The starting design was a 68-residue minibinder against barstar, the inhibitor of barnase.

Target sequence: MDDFKISLFESEYKKPFPVYRILDDASCRQLVNQLSSKYNLNVLNIDEELMLKQSLYADSNATEDFRLIRVLNSIGINPLSEVFINWYRFKRIDRFDLKDLDKYFDDIWFPVSDDIDLFDASLDWILSIRHDGCITFCKYNVQ

Starting binder sequence: SRYNIKVLSAELDKEEGILEATLVIRGVEYDIIYDAKTGELEVDEKVGDPLPLQLLKYVAENIAFRLQ

A model of the two together, with the target as the first chain:
């Protein structure tokens, strides 16, 4: 999470930024390997390969009244209590409480600037949000 | 978004690494020139309440990265 975003939040709300964790490099590599295996992706080209497997969420845009939990529920996803944010090439990943991420999404994801992927430890779903607010997703189909 | 960031125009000179852009943040227009090689930012500040420079640099850096 960028320090300047934390400073903006704390200045605006006059309270501490929500607790979150930065994943270390080993954890990021493990997640990349698990995702690549589960979704049959080429590790060397994971971003492009993932994009090819995703569907458009046409009902709304992340710049318009976006509620993460509502969107996930609307596509049949029941997320775990903690959610990962991939900021860059699955090498910069933060771990948030789902309720904090939903409540403060407008303070965490910045339009124009941020392309992100959201997922949880199940690896059963990935929700991607582009800098223009376009939402795409995929779900792992076991059956 | 809290800051309601929009891009009205953006153009990158790839050889010079110079981004010229017009941004709207909270309804206020900012004309910027960002040097992606040095990280230097010039802002046309016509409004008395300046935004944190770090926000404008963050936005400019990401736009320039995508247009490269």
């Amino acid at each position: 999470m960028d320090d300047f975003k934390i400073s903006l939040f704390e200045s605006e709300y006059k309270k501490p930024f929500p607790v979150y964790r930065i994943l270390d490099d080993a954890s990021c590599r493990q997640l990349v390997n698990q995702l690549s295996s589960k979704y049959n992706l080429n590790v060397l080209n994971i971003d492009e390969e993932l994009m090819l497997k995703q569907s458009l969420y046409a009902d709304s845009n992340a710049t318009e009244d976006f509620r993460l939990i509502r969107v996930l529920n609307s596509i049949g996803i029941n997320p775990l209590s903690e959610v990962f944010i991939n900021w860059y090439r699955f090498k910069r990943i933060d771990r948030f409480d789902l309720k904090d991420l939903d409540k403060y999404f407008d303070d965490i994801w910045f339009p124009v600037s941020d392309d992100i992927d959201l997922f949880d430890a199940s690896l059963d779903w990935i929700l991607s949000i582009r800098h223009d607010g376009c939402i795409t997703f995929c779900k792992y189909n076991v059956q | 978004s809290r800051y309601n960031i929009k891009v009205l125009s953006a153009e990158l000179d790839k050889e010079e690494g110079i981004l010229e852009a017009t941004l709207v943040i909270r309804g206020v227009e900012y004309d910027i020139i960002y040097d992606a090689k040095t990280g230097e930012l010039e802002v046309d500040e016509k409004v008395g309440d300046p935004l944190p420079l770090q926000l404008l640099k963050y936005v400019a850096e990401n736009i320039a990265f995508r247009l490269q």

The binder sat on barstar mainly through its N-terminal loop and its helix. In the loop, Arg2 formed salt bridges with target Glu12 and Asp107 and a hydrogen bond to target Tyr13, while Tyr3 and Ile5 lay against target Phe110. Along the helix, Gln54, Leu55 and Tyr58 met target Phe4, and Arg66 reached target His131. Binder Ile5, Val7, Val59 and Ile63 gathered around Val112, in a target loop. All structures and effects on binding described here were computed rather than measured.

## Trial 1: Y58E

The Y58E variant was predicted to bind far more loosely than the starting design. In the binder helix, Tyr58 had rested against target Phe4, Lys5, Ser113 and Asp114 and hydrogen-bonded to Asp114. The glutamate variant could not be placed reliably, so its contacts were unknown, but losing the broad aromatic side chain was a plausible cause. Tyr58 stayed.

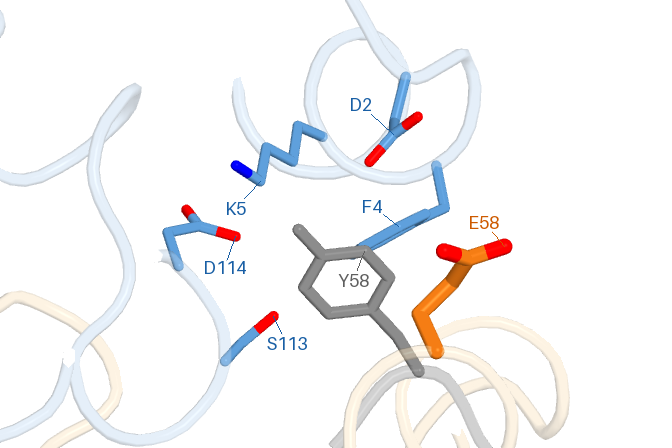
Y58E near target Asp2, Phe4, Lys5, Ser113 and Asp114, with the old side chain gray, the new one orange and target residues blue. Throughout, dashed lines are the polar contacts of just the one model drawn; only those that persist from model to model count as bonds in the text.

## Trial 2: Q54I+I63L

Applied to the starting design, Q54I+I63L was predicted to harm binding. Both helix positions kept their partners, target Phe4 for Ile54 and target Val112 for Leu63. Elsewhere, binder Ile5, Leu55 and Tyr58 lost their packing against target Phe110, Phe4 and Asp114, respectively. Those losses may have outweighed a new salt bridge from binder Arg66 to target Asp115. Neither replacement could be blamed alone, and both were dropped.

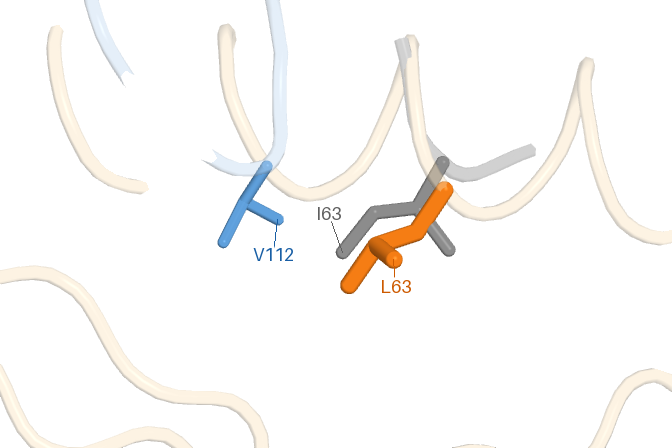
I63L beside target Val112.

## Trial 3: I5P

With I5P in place, the binder was expected to hold barstar about as before. Loop residue Ile5 had touched target Phe110 and Val112, whereas proline reached only Val112. Binder Asn4 gained contact with target Pro111, and binder Arg2 stopped packing against target Asp107. These shifts seemed to balance or matter little, and Ile5 was retained.

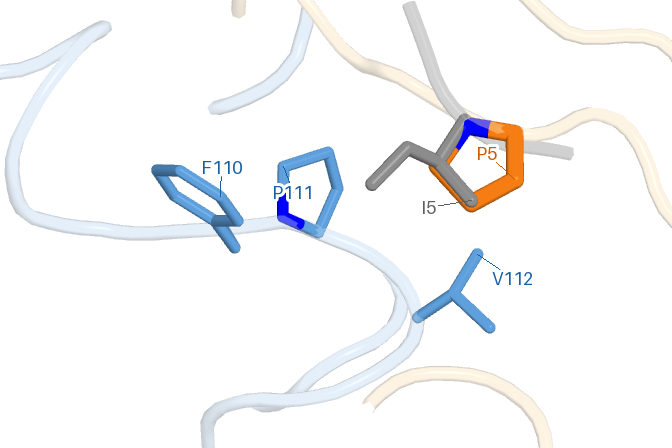
I5P with target Phe110, Pro111 and Val112.

## Trial 4: V7M

For V7M, predicted binding moved sharply upward. Position 7, on the binder's first strand, contacted target Val112 both before and after, while binder Arg66 lost its hydrogen bond to the backbone of target Ser113. The longer, flexible methionine may have fitted around Val112 more snugly, although the contacts alone did not explain so large a gain. This became the best design so far.

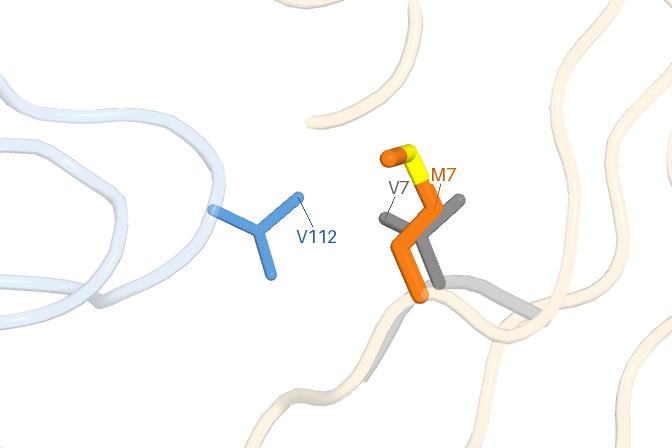
V7M beside target Val112.

## Trial 5: Y58N

Y58N lost heavily in predicted binding against the best design so far. In that design, Tyr58 spanned target Asp2, Phe4, Lys5, Phe110, Ser113 and Asp114. Asparagine kept only Phe4 and gave up the hydrogen bond to Asp114. New hydrogen bonds from binder Asn62 and Arg66 to target Ser113 apparently could not make up for the ring's reach. The replacement was discarded.

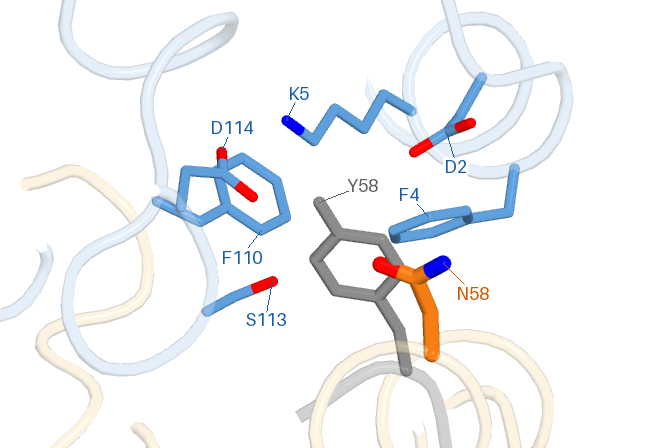
Y58N with target Asp2, Phe4, Lys5, Phe110, Ser113 and Asp114.

## Trial 6: V28I+P52I

The call for V28I+P52I was that computed binding went up. Position 28, on the third strand, had no lasting target contact with either side chain. In the helix, Ile52 gave up proline's contact with target Leu8, but neighbouring binder Leu51 settled against target Ser7 and Leu8, while binder Tyr58 left target Phe110. The new leucine packing may have helped, though neither replacement was tested alone. Both joined V7M in the best design so far.

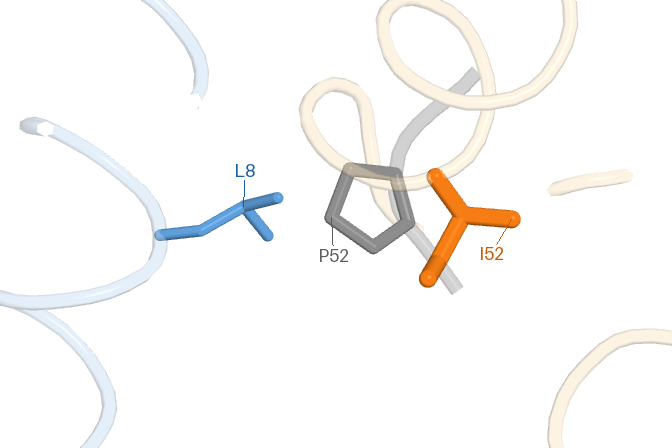
P52I near target Leu8.

## Trial 7: K6Q+Y58L

The K6Q+Y58L variant was modelled as a far looser binder than the best design so far. Strand position 6 only grazed target Val112 either way. Leu58 touched target Phe4, Lys5 and Phe110 but lost Asp2, Ser113 and Asp114, and had no hydroxyl for a hydrogen bond. The salt bridge from binder Arg26 to target Glu12 also disappeared. Earlier trials pointed to the missing tyrosine, though K6Q could have contributed. Neither was kept.

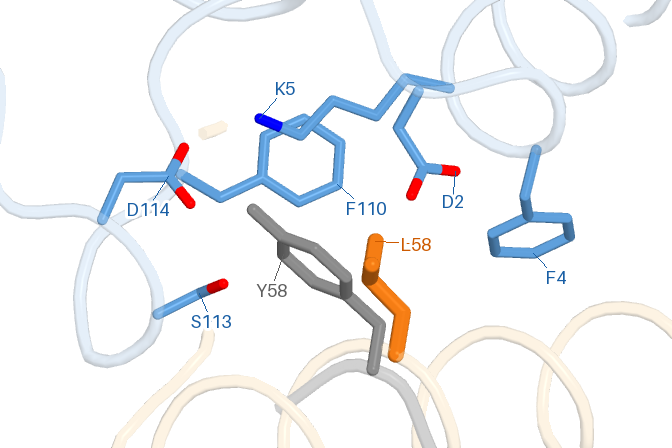
Y58L with target Asp2, Phe4, Lys5, Phe110, Ser113 and Asp114.

## Trial 8: I5L

I5L was predicted to be neutral for binding. Leucine kept the loop's contact with target Val112 and traded target Phe110 for Pro111. Together with the proline result, this suggested that position 5 tolerated several nonpolar shapes that reached Val112. Ile5 stayed.

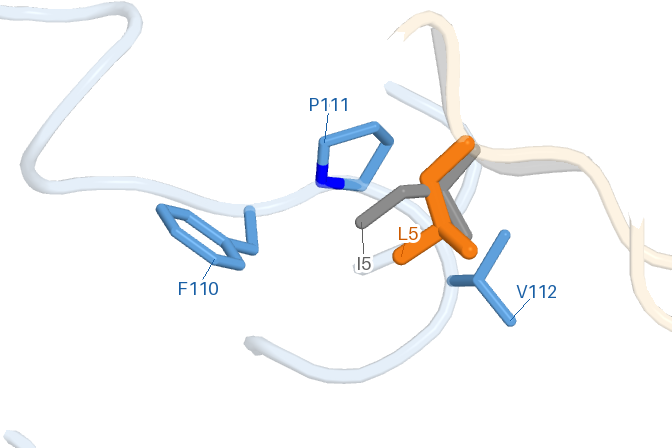
I5L with target Phe110, Pro111 and Val112.

## Trial 9: E16A+D35N

Once E16A+D35N was introduced, modelled binding remained about as before. Binder loop position 16 and third-strand position 35 had no stable contact with barstar before or after, which probably explained why removing their negative charges mattered little. The pair was not carried forward.

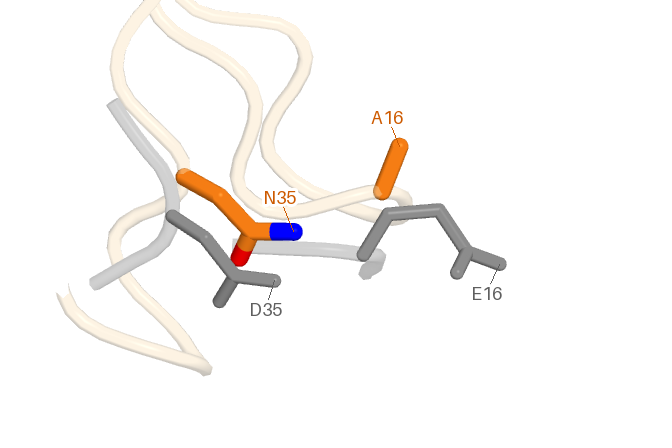
E16A+D35N, with no target residue close enough to draw.

## Trial 10: K37R

For K37R, predicted binding moved in neither direction. The replacement preserved a positive charge in a binder loop, where neither side chain engaged barstar consistently. Lys37 was retained.

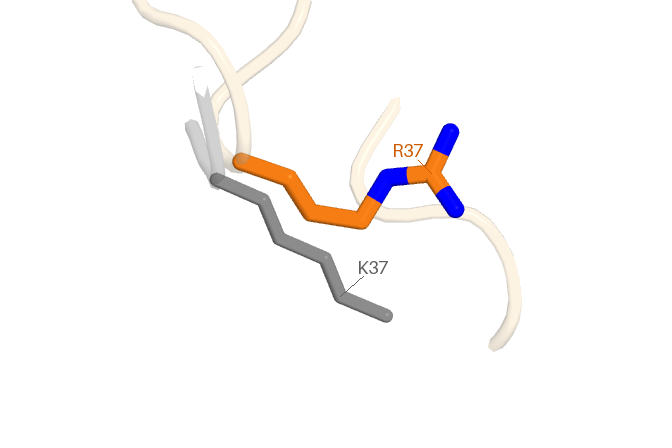
K37R, with no target residue near enough to show.

## Trial 11: N4D+E45Q

N4D+E45Q counted as neutral for computed binding. One binder loop gained a negative charge and another lost one, but neither position held on to the target in either form. Both replacements were set aside.

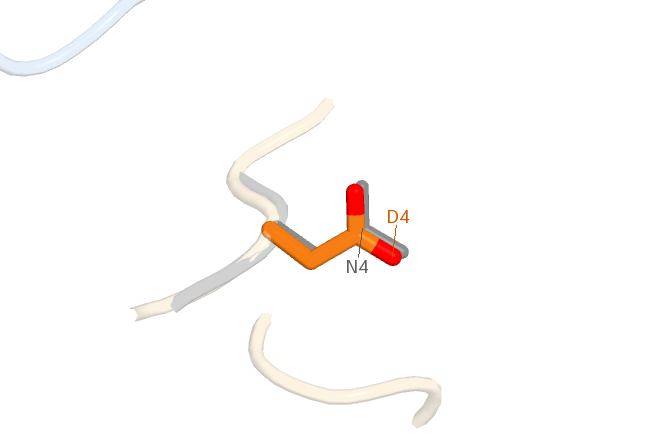
N4D, with no target residue within drawing range.

## Trial 12: Q54F

The call for Q54F was a fall in predicted binding. Helix residue Gln54 had leaned on target Phe4, whereas phenylalanine found no lasting partner. Two aromatic rings can pack well together, but the geometry here apparently did not allow it. Gln54 stayed.

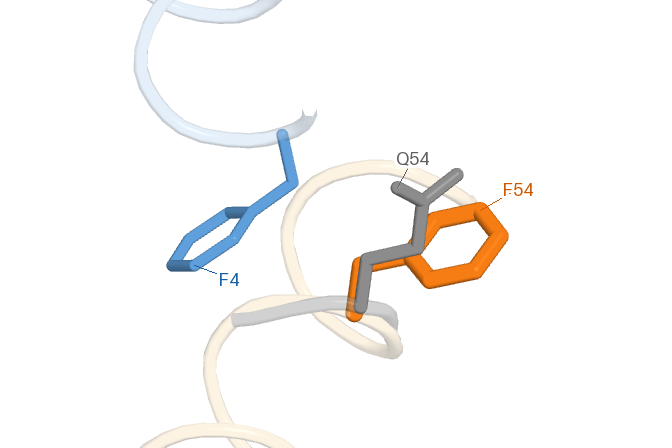
Q54F near target Phe4.

## Trial 13: L8K

The L8K variant was predicted to be on par with the best design so far. Although next to Met7 on the first strand, binder position 8 made no persistent target contact as leucine or lysine. Binder Arg2 lost its packing against target Asp107 at no evident cost. The replacement was not kept.

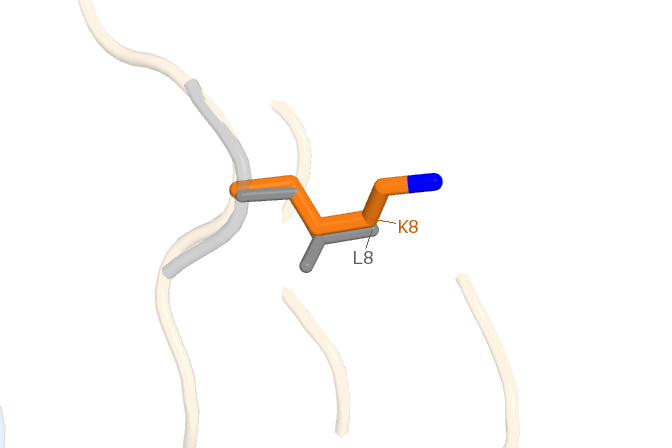
L8K, with no target residue close enough to draw.

## Trial 14: E29V

E29V was expected neither to help nor to harm binding. It exchanged a charged side chain for a nonpolar one on the binder's third strand, but neither settled against barstar. Glu29 remained.

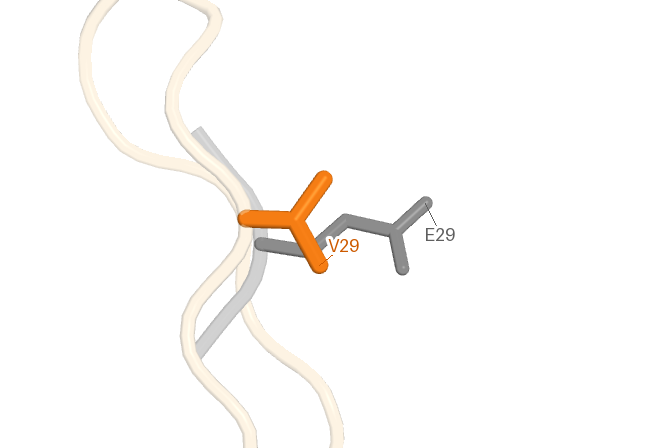
E29V, with no target residue near enough to show.

## Trial 15: K6M

With K6M, the binder was predicted to bind much as before. Methionine, like lysine, only brushed target Val112. The side chain that had helped at position 7 seemed poorly placed to do so one residue earlier in the strand. Lys6 was retained.

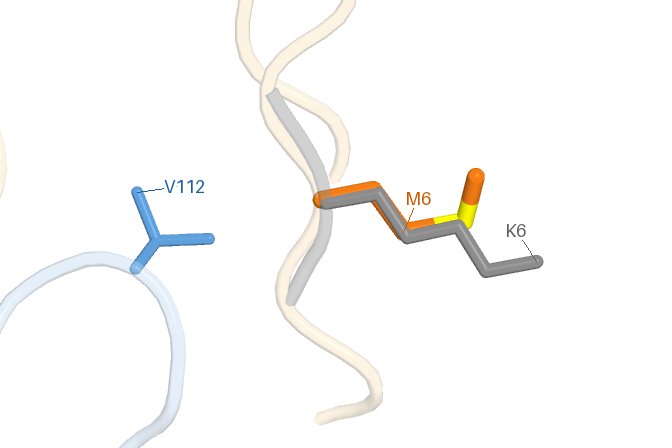
K6M near target Val112.

## Trial 16: R26N+L55K

For R26N+L55K, computed binding went steeply downward. Asn26 lacked the salt bridge that loop residue Arg26 had made with target Glu12. In the helix, Lys55 still lay against target Phe4 and Phe110, but brought a charge to a nonpolar patch. Binder Ser1 and Arg2 also lost target Pro111 and Tyr13, respectively, though binder Ile5 picked up Pro111. Either replacement could have caused the decline, and both were dropped.

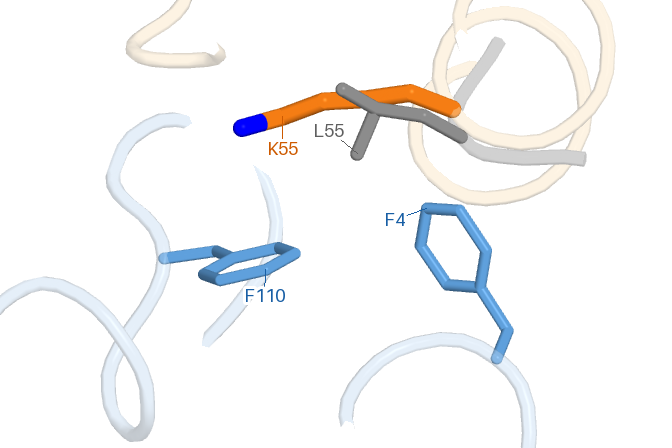
L55K with target Phe4 and Phe110.

## Trial 17: L67Q

L67Q came out neutral in predicted binding. Near the end of the binder helix, neither leucine nor glutamine maintained contact with barstar, so the added polarity probably left the interface alone. Leu67 stayed.

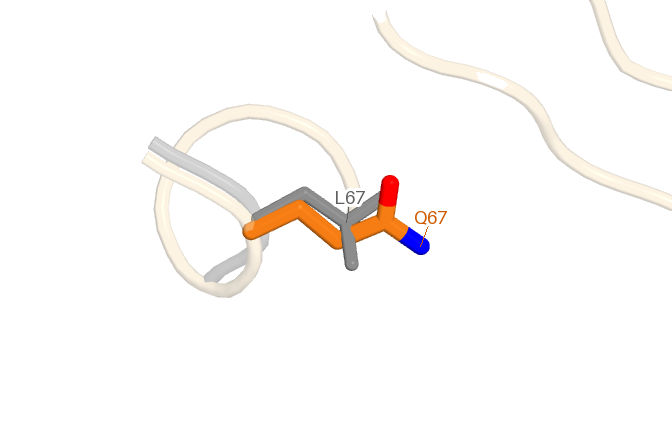
L67Q, with no target residue within drawing range.

## The resulting design and what barstar favored

The best design overall carried V7M+V28I+P52I and was predicted to bind far better than the start, with a confidently modelled interface.

Final binder sequence: SRYNIKMLSAELDKEEGILEATLVIRGIEYDIIYDAKTGELEVDEKVGDPLILQLLKYVAENIAFRLQ

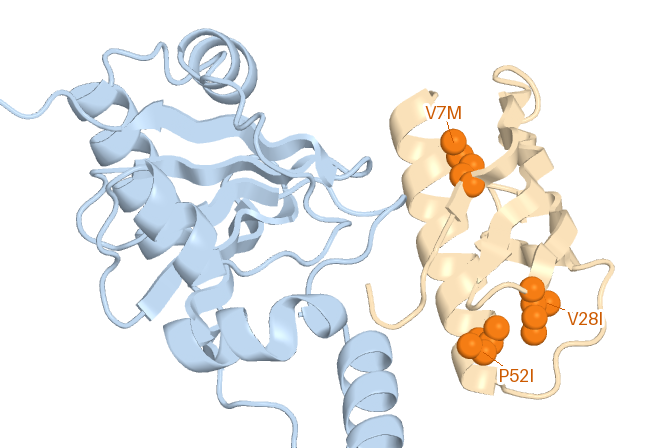
The whole final complex, with the target pale blue, the binder pale orange and side chains that differ from the start as orange spheres.

The predictions favored nonpolar side chains around target Val112, above all methionine at binder position 7, alongside Val59, Ile63 and a more tolerant position 5. They also favored tyrosine at binder position 58, where it could both cover target Phe4 and hydrogen-bond to target Asp114. Binder Ile28 and Ile52 were favored as a pair, with Leu51 lying against target Ser7 and Leu8. The preferred design kept binder Arg2 and Arg26 paired with the target's acidic residues, and binder Gln54 and Leu55 against target Phe4.

The predictions argued against replacing Tyr58 or putting phenylalanine at position 54, and against the combinations Q54I+I63L and R26N+L55K. Changing charge or polarity away from the interface offered no predicted gain.